Researcher: The target is YycF, a bacterial transcriptional regulatory protein, possibly just one domain of it. The site is a patch of loops and neighbouring helices, and the binder is a 118-residue nanobody.

Target sequence: MAHILLIEDDPAVRDTFEIILNADGHNVTTAVDGRQGLALLRSTDVDLVLTDIIMPNCDGVEVIRELRKHADAPPVIAISGGARTSAANYLEVAKLLGAQQILSKPIGAMELLRSVADVLAAQPVK

Starting nanobody: QVQLQESGGGLVQAGGSLRLSCAASGTTFSSYSYGWYRQAPGKERELVAGIRRSGFTNYADSVKSRFTISRDNAKNTVYLQMNSLKPEDTAVYYCAASQRLLSDDAYWGQGTQVTVSS

Modelled complex:
């Protein structure tokens, strides 16, 4: 069981992922954009951030960039929204993130849950 | 009030190793996340390594695989093992403690100088 912050601007995707994660026994806090996500992180202790990269306000790259400044940053799973017009942005995002994993939409329930489990179980090996 | 005291800095040849220690007092050690930051002359302070209450660690890209952060809850101490040191690692190293992510309320030590000669 973990506390997950889900940052996703599409309400249907957000609701679906929340249901899947709750059904697996996780506690989910949701945010509609990166600004709300960062504000929640200041008041809520989370174990994992699951964020969409392409969003209209305060995108997921901005969230990850801010988190990387802090010793207590949680691990991050980044979701690529399939922005076909920005292939170079995908590569740059992967490079900047240092994210534990990248997921491409559409994402099945088992793929989402496996990614979360892998990230929560992972410890850095020296 | 949390008080942090760093030790273990010094002069070392490139390729060498140092272990920094950060002793915490005045609080419940296990309720905090800890980090090592560094500041070289004329540069902004930057994160080197962090360790959460959960034990999850993160590292700046420039030190990944060379540095290891750890914590010993029994000794109220955080360590930074620094291997394969480079002249670019020369800086004052600071220990920091926080209870909340992105908190303005972080506690800082006084810093310890690390100098890596070529």
């Amino acid at each position: 069981m973990a506390h997950i912050l889900l940052i996703e601007d599409d309400p249907a995707v957000r609701d679906t992922f929340e249901i899947i994660l709750n059904a697996d026994g996780h506690n989910v806090t949701t945010a509609v954009d990166g600004r709300q996500g960062l504000a929640l992180l200041r008041s809520t202790d989370v174990d994992l951030v699951l964020t969409d990269i392409i969003m209209p306000n305060c995108d997921g790259v901005e969230v990850i960039r801010e988190l990387r400044k802090h010793a207590d940053a949680p691990p991050v799973i980044a979701i690529s929204g399939g922005a076909r017009t920005s292939a170079a942005n995908y590569l740059e995002v992967a490079k900047l993130l240092g994210a534990q994993q990248i997921l491409s939409k559409p994402i099945g329930a088992m793929e989402l849950l496996r990614s979360v489990a892998d990230v929560l179980a992972a410890q850095p090996v020296k | 009030q949390v008080q942090l005291q760093e030790s273990g800095g010094g002069l070392v040849q490139a390729g060498g190793s140092l272990r920094l220690s950060c002793a915490a007092s005045g609080t419940t050690f296990s309720s905090y996340s800890y980090g090592w930051y560094r500041q070289a002359p004329g540069k902004e302070r930057e994160l080197v390594a962090g360790i959460r209450r959960s034990g999850f660690t993160n590292y700046a890209d420039s030190v990944k695989s060379r540095f290891t952060i750890s914590r010993d809850n029994a000794k109220n101490t955080v360590y930074l093992q620094m291997n394969s040191l480079k002249p670019e690692d020369t800086a004052v190293y600071y220990c920091a403690a926080s209870q909340r992510l992105l908190s303005d309320d972080a506690y800082w030590g006084q810093g310890t100088q690390v100098t890596v000669s070529s």

How do the two fit together?

Modeller: All structures and binding outcomes here are computed rather than measured. Numbering runs sequentially along each chain, without an antibody scheme.

The nanobody surrounds the target's loop from His70 to Pro75. In CDR2, Arg52 and Arg53 form salt bridges with target Asp45, and Phe56 lies against target Pro74, Pro75 and Gln100. In CDR3, Ser98 hydrogen-bonds to target Asp72, while Leu101 and Leu102 reach target Leu41 and Arg42. Framework Tyr37 and Leu47 meet target Ala71, and Asp61 pairs with target Arg68. This is our parent sequence until a variant outranks it.

Researcher: Do T57I, N58E and L101Y together reduce predicted binding?

Modeller: Yes, greatly, and no reliable complex emerges. In the parent, binder Thr57 has no lasting contact, Asn58 hydrogen-bonds to the backbone of target Ala71, and Leu101 nestles among target Leu41, Leu67, Asp72 and Pro74. Glutamate cannot donate a hydrogen bond as asparagine does, and tyrosine may crowd the leucine's space, but the three effects cannot be separated.

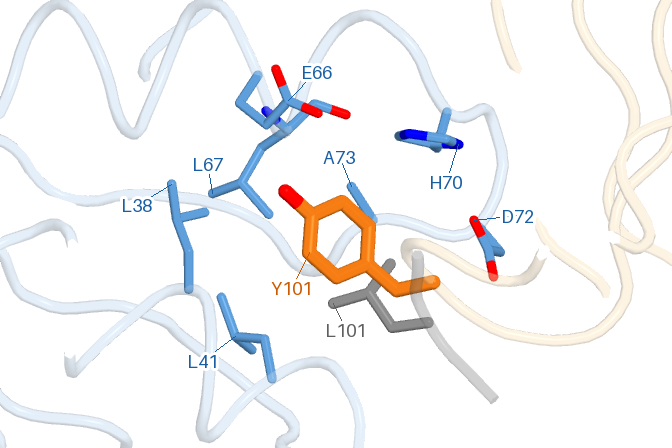
L101Y near target Leu41, Leu67 and Asp72, with the old side chain in gray, the new one in orange and target residues in blue. These views use one predicted model apiece and draw its polar contacts as dashes; only those that persist from model to model count as bonds in the text.

Researcher: Is the variant with Y34F, G50R and F56N predicted to be tighter or looser than the parent sequence?

Modeller: Much looser, with no dependable binding position. Binder Tyr34 and Gly50 only graze target Ala71, whereas Phe56 covers the two target prolines. Asparagine would give up that nonpolar surface, and arginine needs far more room than glycine. This variant alone cannot say which change matters.

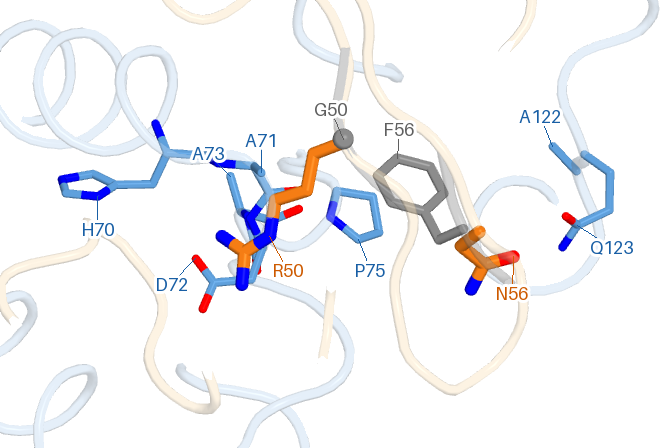
F56N and G50R overlaid on the parent's pose, near target Ala71, Asp72 and Pro75.

Researcher: Suppose I claim that G50R alone binds better than the parent sequence. Do the predictions agree?

Modeller: They disagree; it is far worse, and the model cannot place it with confidence. Binder Gly50 lies right beside target Ala71, so its value may be the space it leaves for that loop. This change could account for the previous result by itself, which leaves Y34F and F56N unjudged.

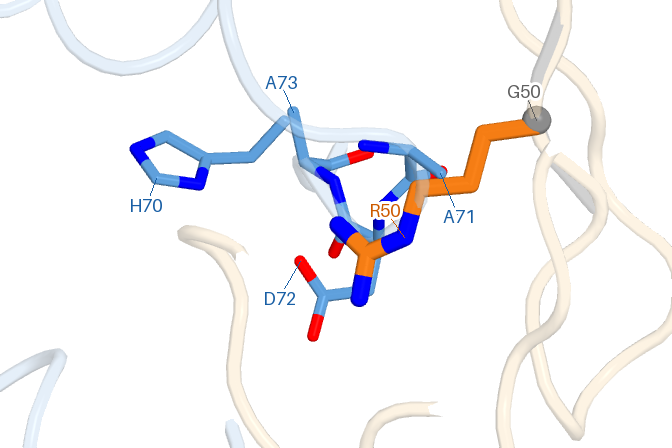
G50R overlaid on the parent's pose, beside target His70 through Ala73.

Researcher: Does R52K weaken or strengthen the modelled grip?

Modeller: It weakens it severely, leaving no trustworthy complex. Besides its salt bridge, binder Arg52 hydrogen-bonds to the backbone of target Val46 and Asp72 and rests along target Asp72, Ala73 and Pro74. Lysine keeps the charge but lacks the flat guanidinium group, which can donate hydrogen bonds in several directions. Charge alone appears insufficient.

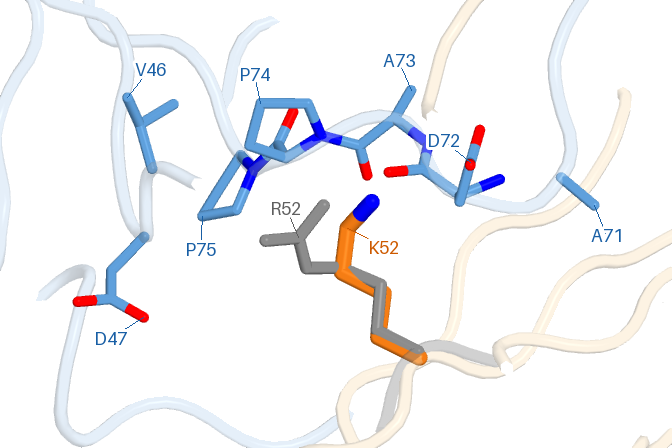
R52K overlaid on the parent's pose, among target Val46, Asp72 and Pro74.

Researcher: Is R52Y good or bad for predicted binding?

Modeller: Very bad, and its placement is unresolved. Tyrosine offers a flat surface, but it is uncharged and its single hydroxyl probably cannot bridge the backbone of target Val46 and Asp72 as arginine does.

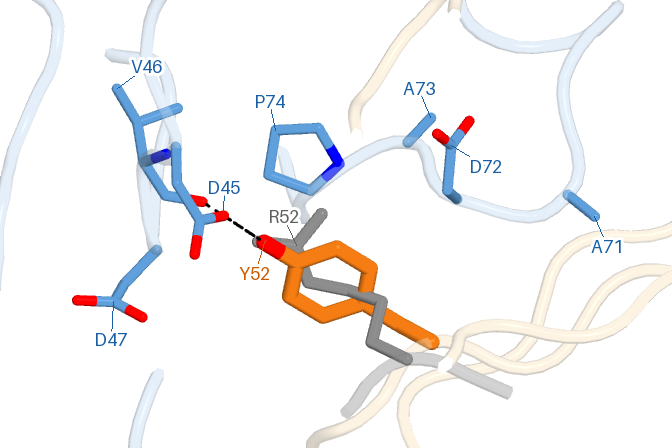
R52Y with target Asp45, Val46, Asp72 and Pro74.

Researcher: Is the variant with R53T, Y59T and L101N expected to be stronger or weaker than the parent sequence?

Modeller: Stronger. Binder Thr53 gives up the salt bridge to target Asp45. Thr59 makes a backbone hydrogen bond to target Arg68, where tyrosine had no regular contact. Asn101 keeps the leucine's contacts with target Leu41 and Pro74, loses those with Leu67 and Asp72, and hydrogen-bonds to the backbone of Val46.

Binder Asn58 also gains a hydrogen bond to target Arg68, although binder Lys64 now sits close to that like charge. The new hydrogen bonds may outweigh the losses, but no single change can take the credit. All three go into the new parent sequence.

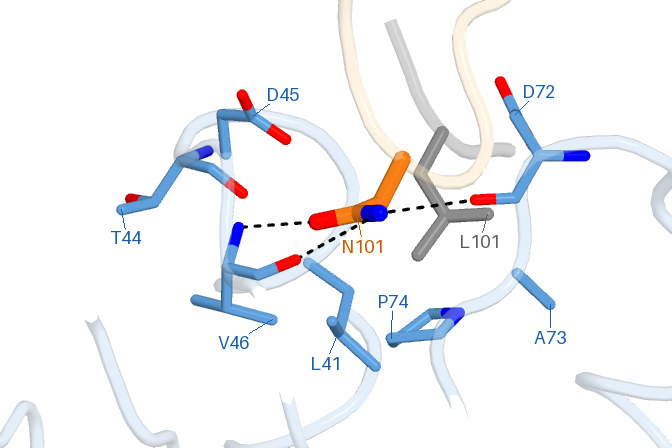
L101N among target Leu41, Val46 and Pro74.

Researcher: Do S33Y, G55R and N101F reduce predicted binding from that new parent?

Modeller: Yes, sharply, with no convincing docked structure. Binder Ser33 sits against target Asp72, Gly55 brushes target Gln123 and Pro124, and Asn101 bonds to the target backbone. All three replacements add bulk, and phenylalanine's ring cannot make that bond. Crowding is plausible, though I cannot say where.

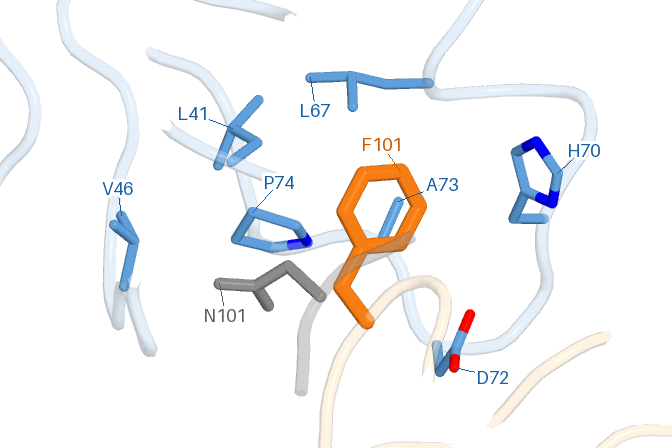
N101F with target Leu41, Val46, Leu67 and Pro74.

Researcher: Is the R52L variant modelled as tighter or looser than the parent sequence?

Modeller: Far looser, and it finds no reliable position. In this parent, binder Arg52 no longer shows the salt bridge to target Asp45, but it still bonds to the backbone of target Val46 and Asp72. Leucine's side chain has no hydrogen-bond donors, which suggests that nonpolar contact cannot replace those links.

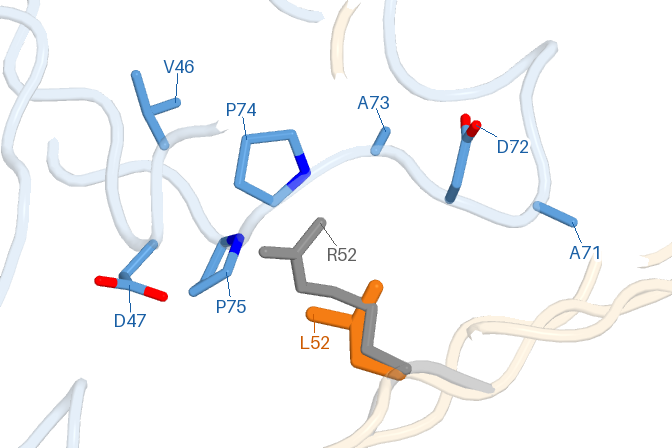
R52L overlaid on the parent's pose, near target Val46, Asp72 and Pro74.

Researcher: My next claim is that I51P, F56M and R100K make a better predicted binder. Agree or disagree?

Modeller: Disagree; it comes out far worse, with no credible complex. Binder Ile51 skims target Ala71, and Arg100 only lightly meets target Arg42, Ser43, Asp45 and Asp72. Proline could distort the strand leading to Arg52, and methionine removes the ring that covers the target prolines. Any of the three might be responsible.

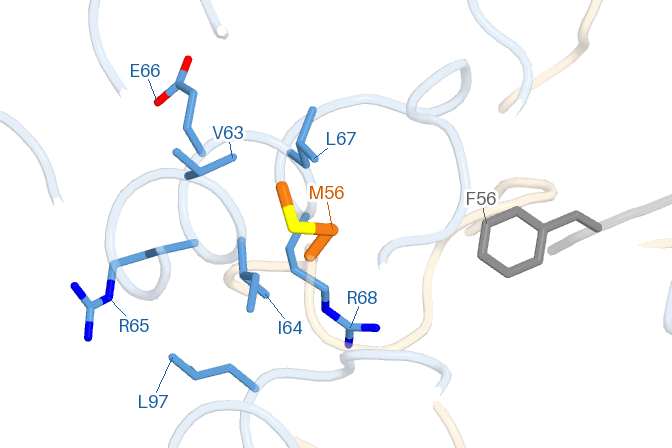
F56M overlaid on the parent's pose, with target Val63 through Arg68 and Leu97.

Researcher: What about S54W: does it weaken or strengthen the predicted grip?

Modeller: It weakens it greatly, and the binding position becomes uncertain. Binder Ser54 has no persistent target contact in the parent, so lost contacts do not explain this. Tryptophan may be too large for this part of CDR2, or may alter the loop's shape.

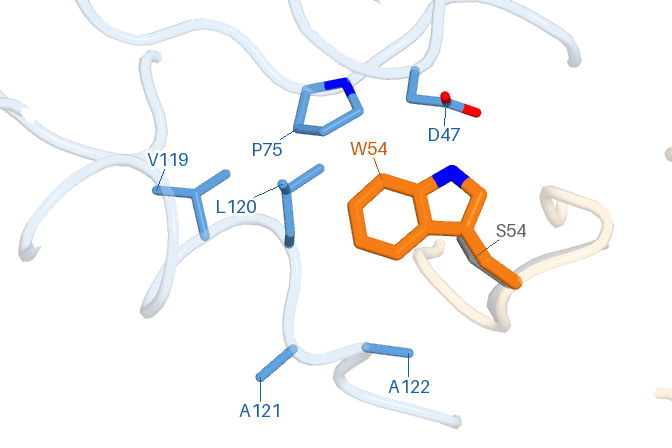
S54W overlaid on the parent's pose, near target Asp47, Pro75 and Val119 through Ala122.

Researcher: Are I51L, S54R and R100Y together good or bad for modelled binding?

Modeller: Very bad, with no well-defined complex. The original binder residues touch the target faintly at most, so the contacts offer little explanation. A large side chain at position 54 is again a suspect, but it has not been isolated here.

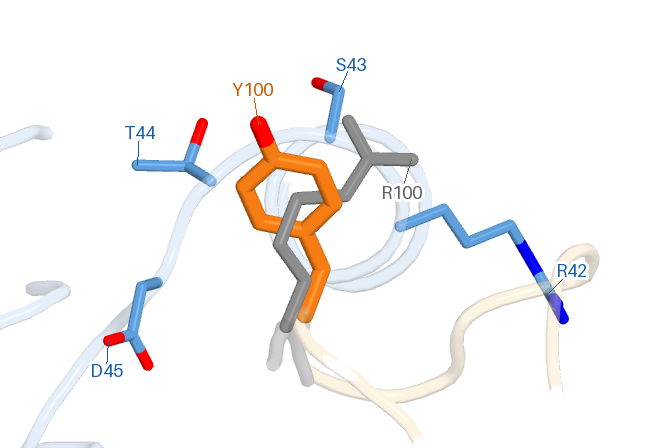
R100Y beside target Arg42 through Asp45.

Researcher: Is the R52H variant predicted to be stronger or weaker than the parent sequence?

Modeller: Weaker, though the drop is smaller than for the other replacements here. Binder His52 still touches target Asp72, but loses both backbone hydrogen bonds and the contacts with target Ala73 and Pro74. Binder Asn58 also loses a bond to the backbone of target His70. With lysine, tyrosine and leucine in mind, I infer that this position needs arginine's combination of reach and multiple donors.

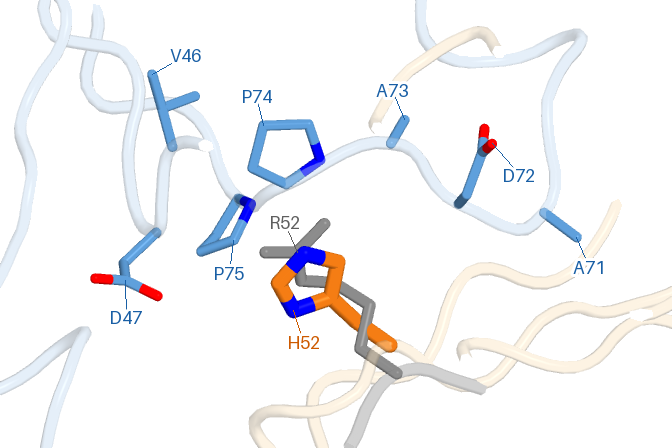
R52H with target Val46, Asp72, Ala73 and Pro74.

Researcher: Do S33K, G55L and N101I reduce predicted binding?

Modeller: Yes, heavily, and the model settles on no clear arrangement. Lysine at binder position 33 might seem a natural partner for target Asp72, but may not fit where serine does. Leucine adds bulk at 55, and isoleucine removes the side-chain hydrogen bonding at 101. The individual effects remain unknown.

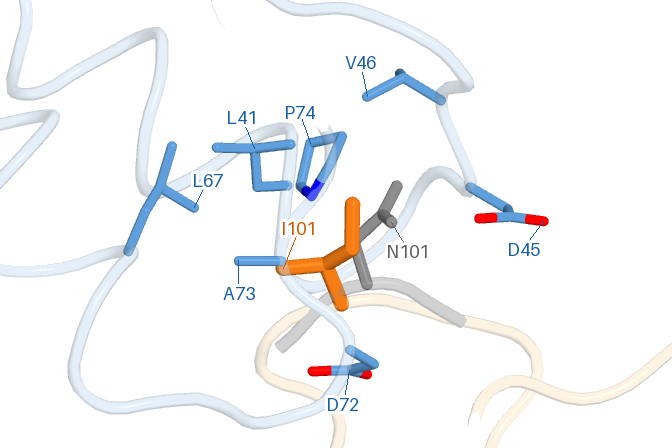
N101I among target Leu41, Val46, Asp72 and Pro74.

Researcher: Is the S98I variant expected to be tighter or looser than the parent sequence?

Modeller: Much tighter. Binder Ser98 hydrogen-bonds to target Asp72, whereas Ile98 rests against target Ala71, whose methyl group suits a nonpolar neighbour. The surrounding contacts shift too. Binder Asn58 gains contact with target Ala73, and Asn101 meets target Arg42 and bonds to the backbone of Leu41. Binder Tyr37 loses its hold on target Ala71, and Arg52 its contact with Ala73.

This single change earns the credit, perhaps through both the new nonpolar contact and a better seating of the loops. S98I joins the parent sequence.

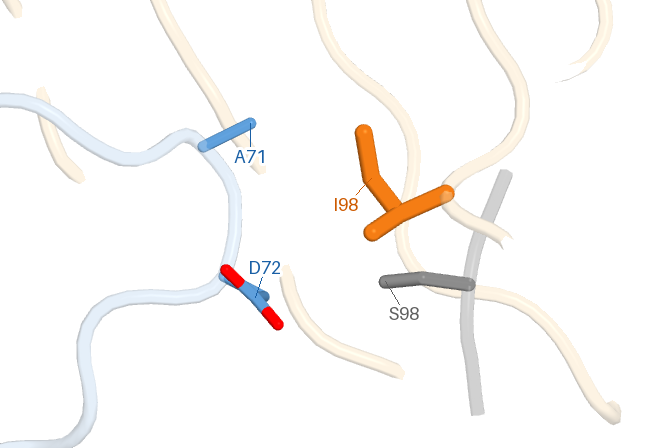
S98I beside target Ala71 and Asp72.

Researcher: I claim that S33A, N101S and S103G improve predicted binding over that parent. Agree or disagree?

Modeller: Disagree; the variant is worse. Binder Asn101 now hydrogen-bonds to target Asp45 and the backbone of Leu41 and Thr44, while the shorter Ser101 merely touches Asp45. Ala33 keeps only a faint contact with target Asp72, and Gly103 loses a marginal one with target His70. The missing hydrogen bonds are a likely cause, though all three changes could contribute.

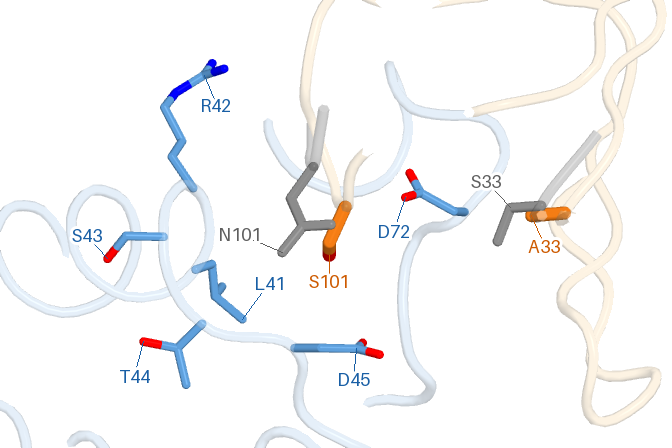
N101S and S33A with target Leu41 through Asp45 and Asp72.

Researcher: Which design is best overall?

Modeller: The one carrying R53T, Y59T, S98I and L101N. It is predicted to bind far better than the starting nanobody, with a confidently modelled interface.

Final sequence: QVQLQESGGGLVQAGGSLRLSCAASGTTFSSYSYGWYRQAPGKERELVAGIRTSGFTNTADSVKSRFTISRDNAKNTVYLQMNSLKPEDTAVYYCAAIQRNLSDDAYWGQGTQVTVSS

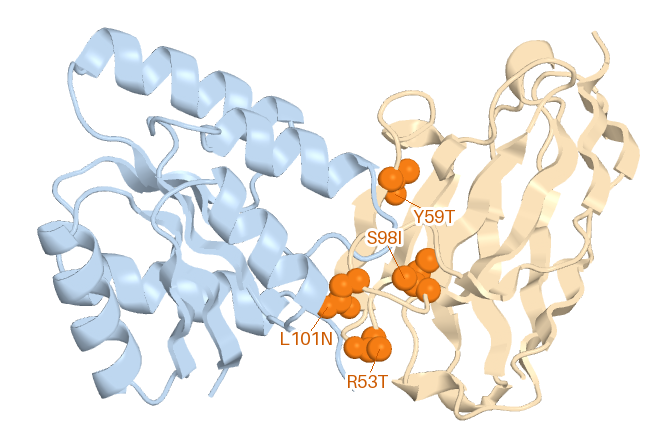
The final complex, with the target in pale blue, the binder in pale orange and side chains that differ from the start as orange spheres.

Researcher: So what does this target want from a binder?

Modeller: The predictions favor arginine at binder position 52, bonding to the backbone of target Val46 and Asp72, and nonpolar isoleucine at 98 against target Ala71. They also favor leaving glycine at 50 and a small residue at 54, where serine ends up hydrogen-bonding to target Gln123. Single changes support each of these choices.

Other preferences rest on combined changes or on contacts alone. Binder Asn101 supplies hydrogen bonds along target Leu41 to Asp45, and Leu102 lies against target Leu41, Leu67 and His70. Aromatic Phe56 covers target Pro74 and Pro75, small Ser33 meets target Asp72, and framework Leu47 meets target His70 and Ala71. Asn58, the backbone of Thr59 and acidic Asp61 together hold target Arg68.

The predictions argue against replacing Arg52, even with lysine, and against bulky side chains at 50 or 54. Added bulk at 33 and 55, and aromatic residues at 101, deserve caution, although they appear only in combinations. Not every polar contact needs saving: the best predicted design does without both the Arg53 salt bridge and the Ser98 hydrogen bond.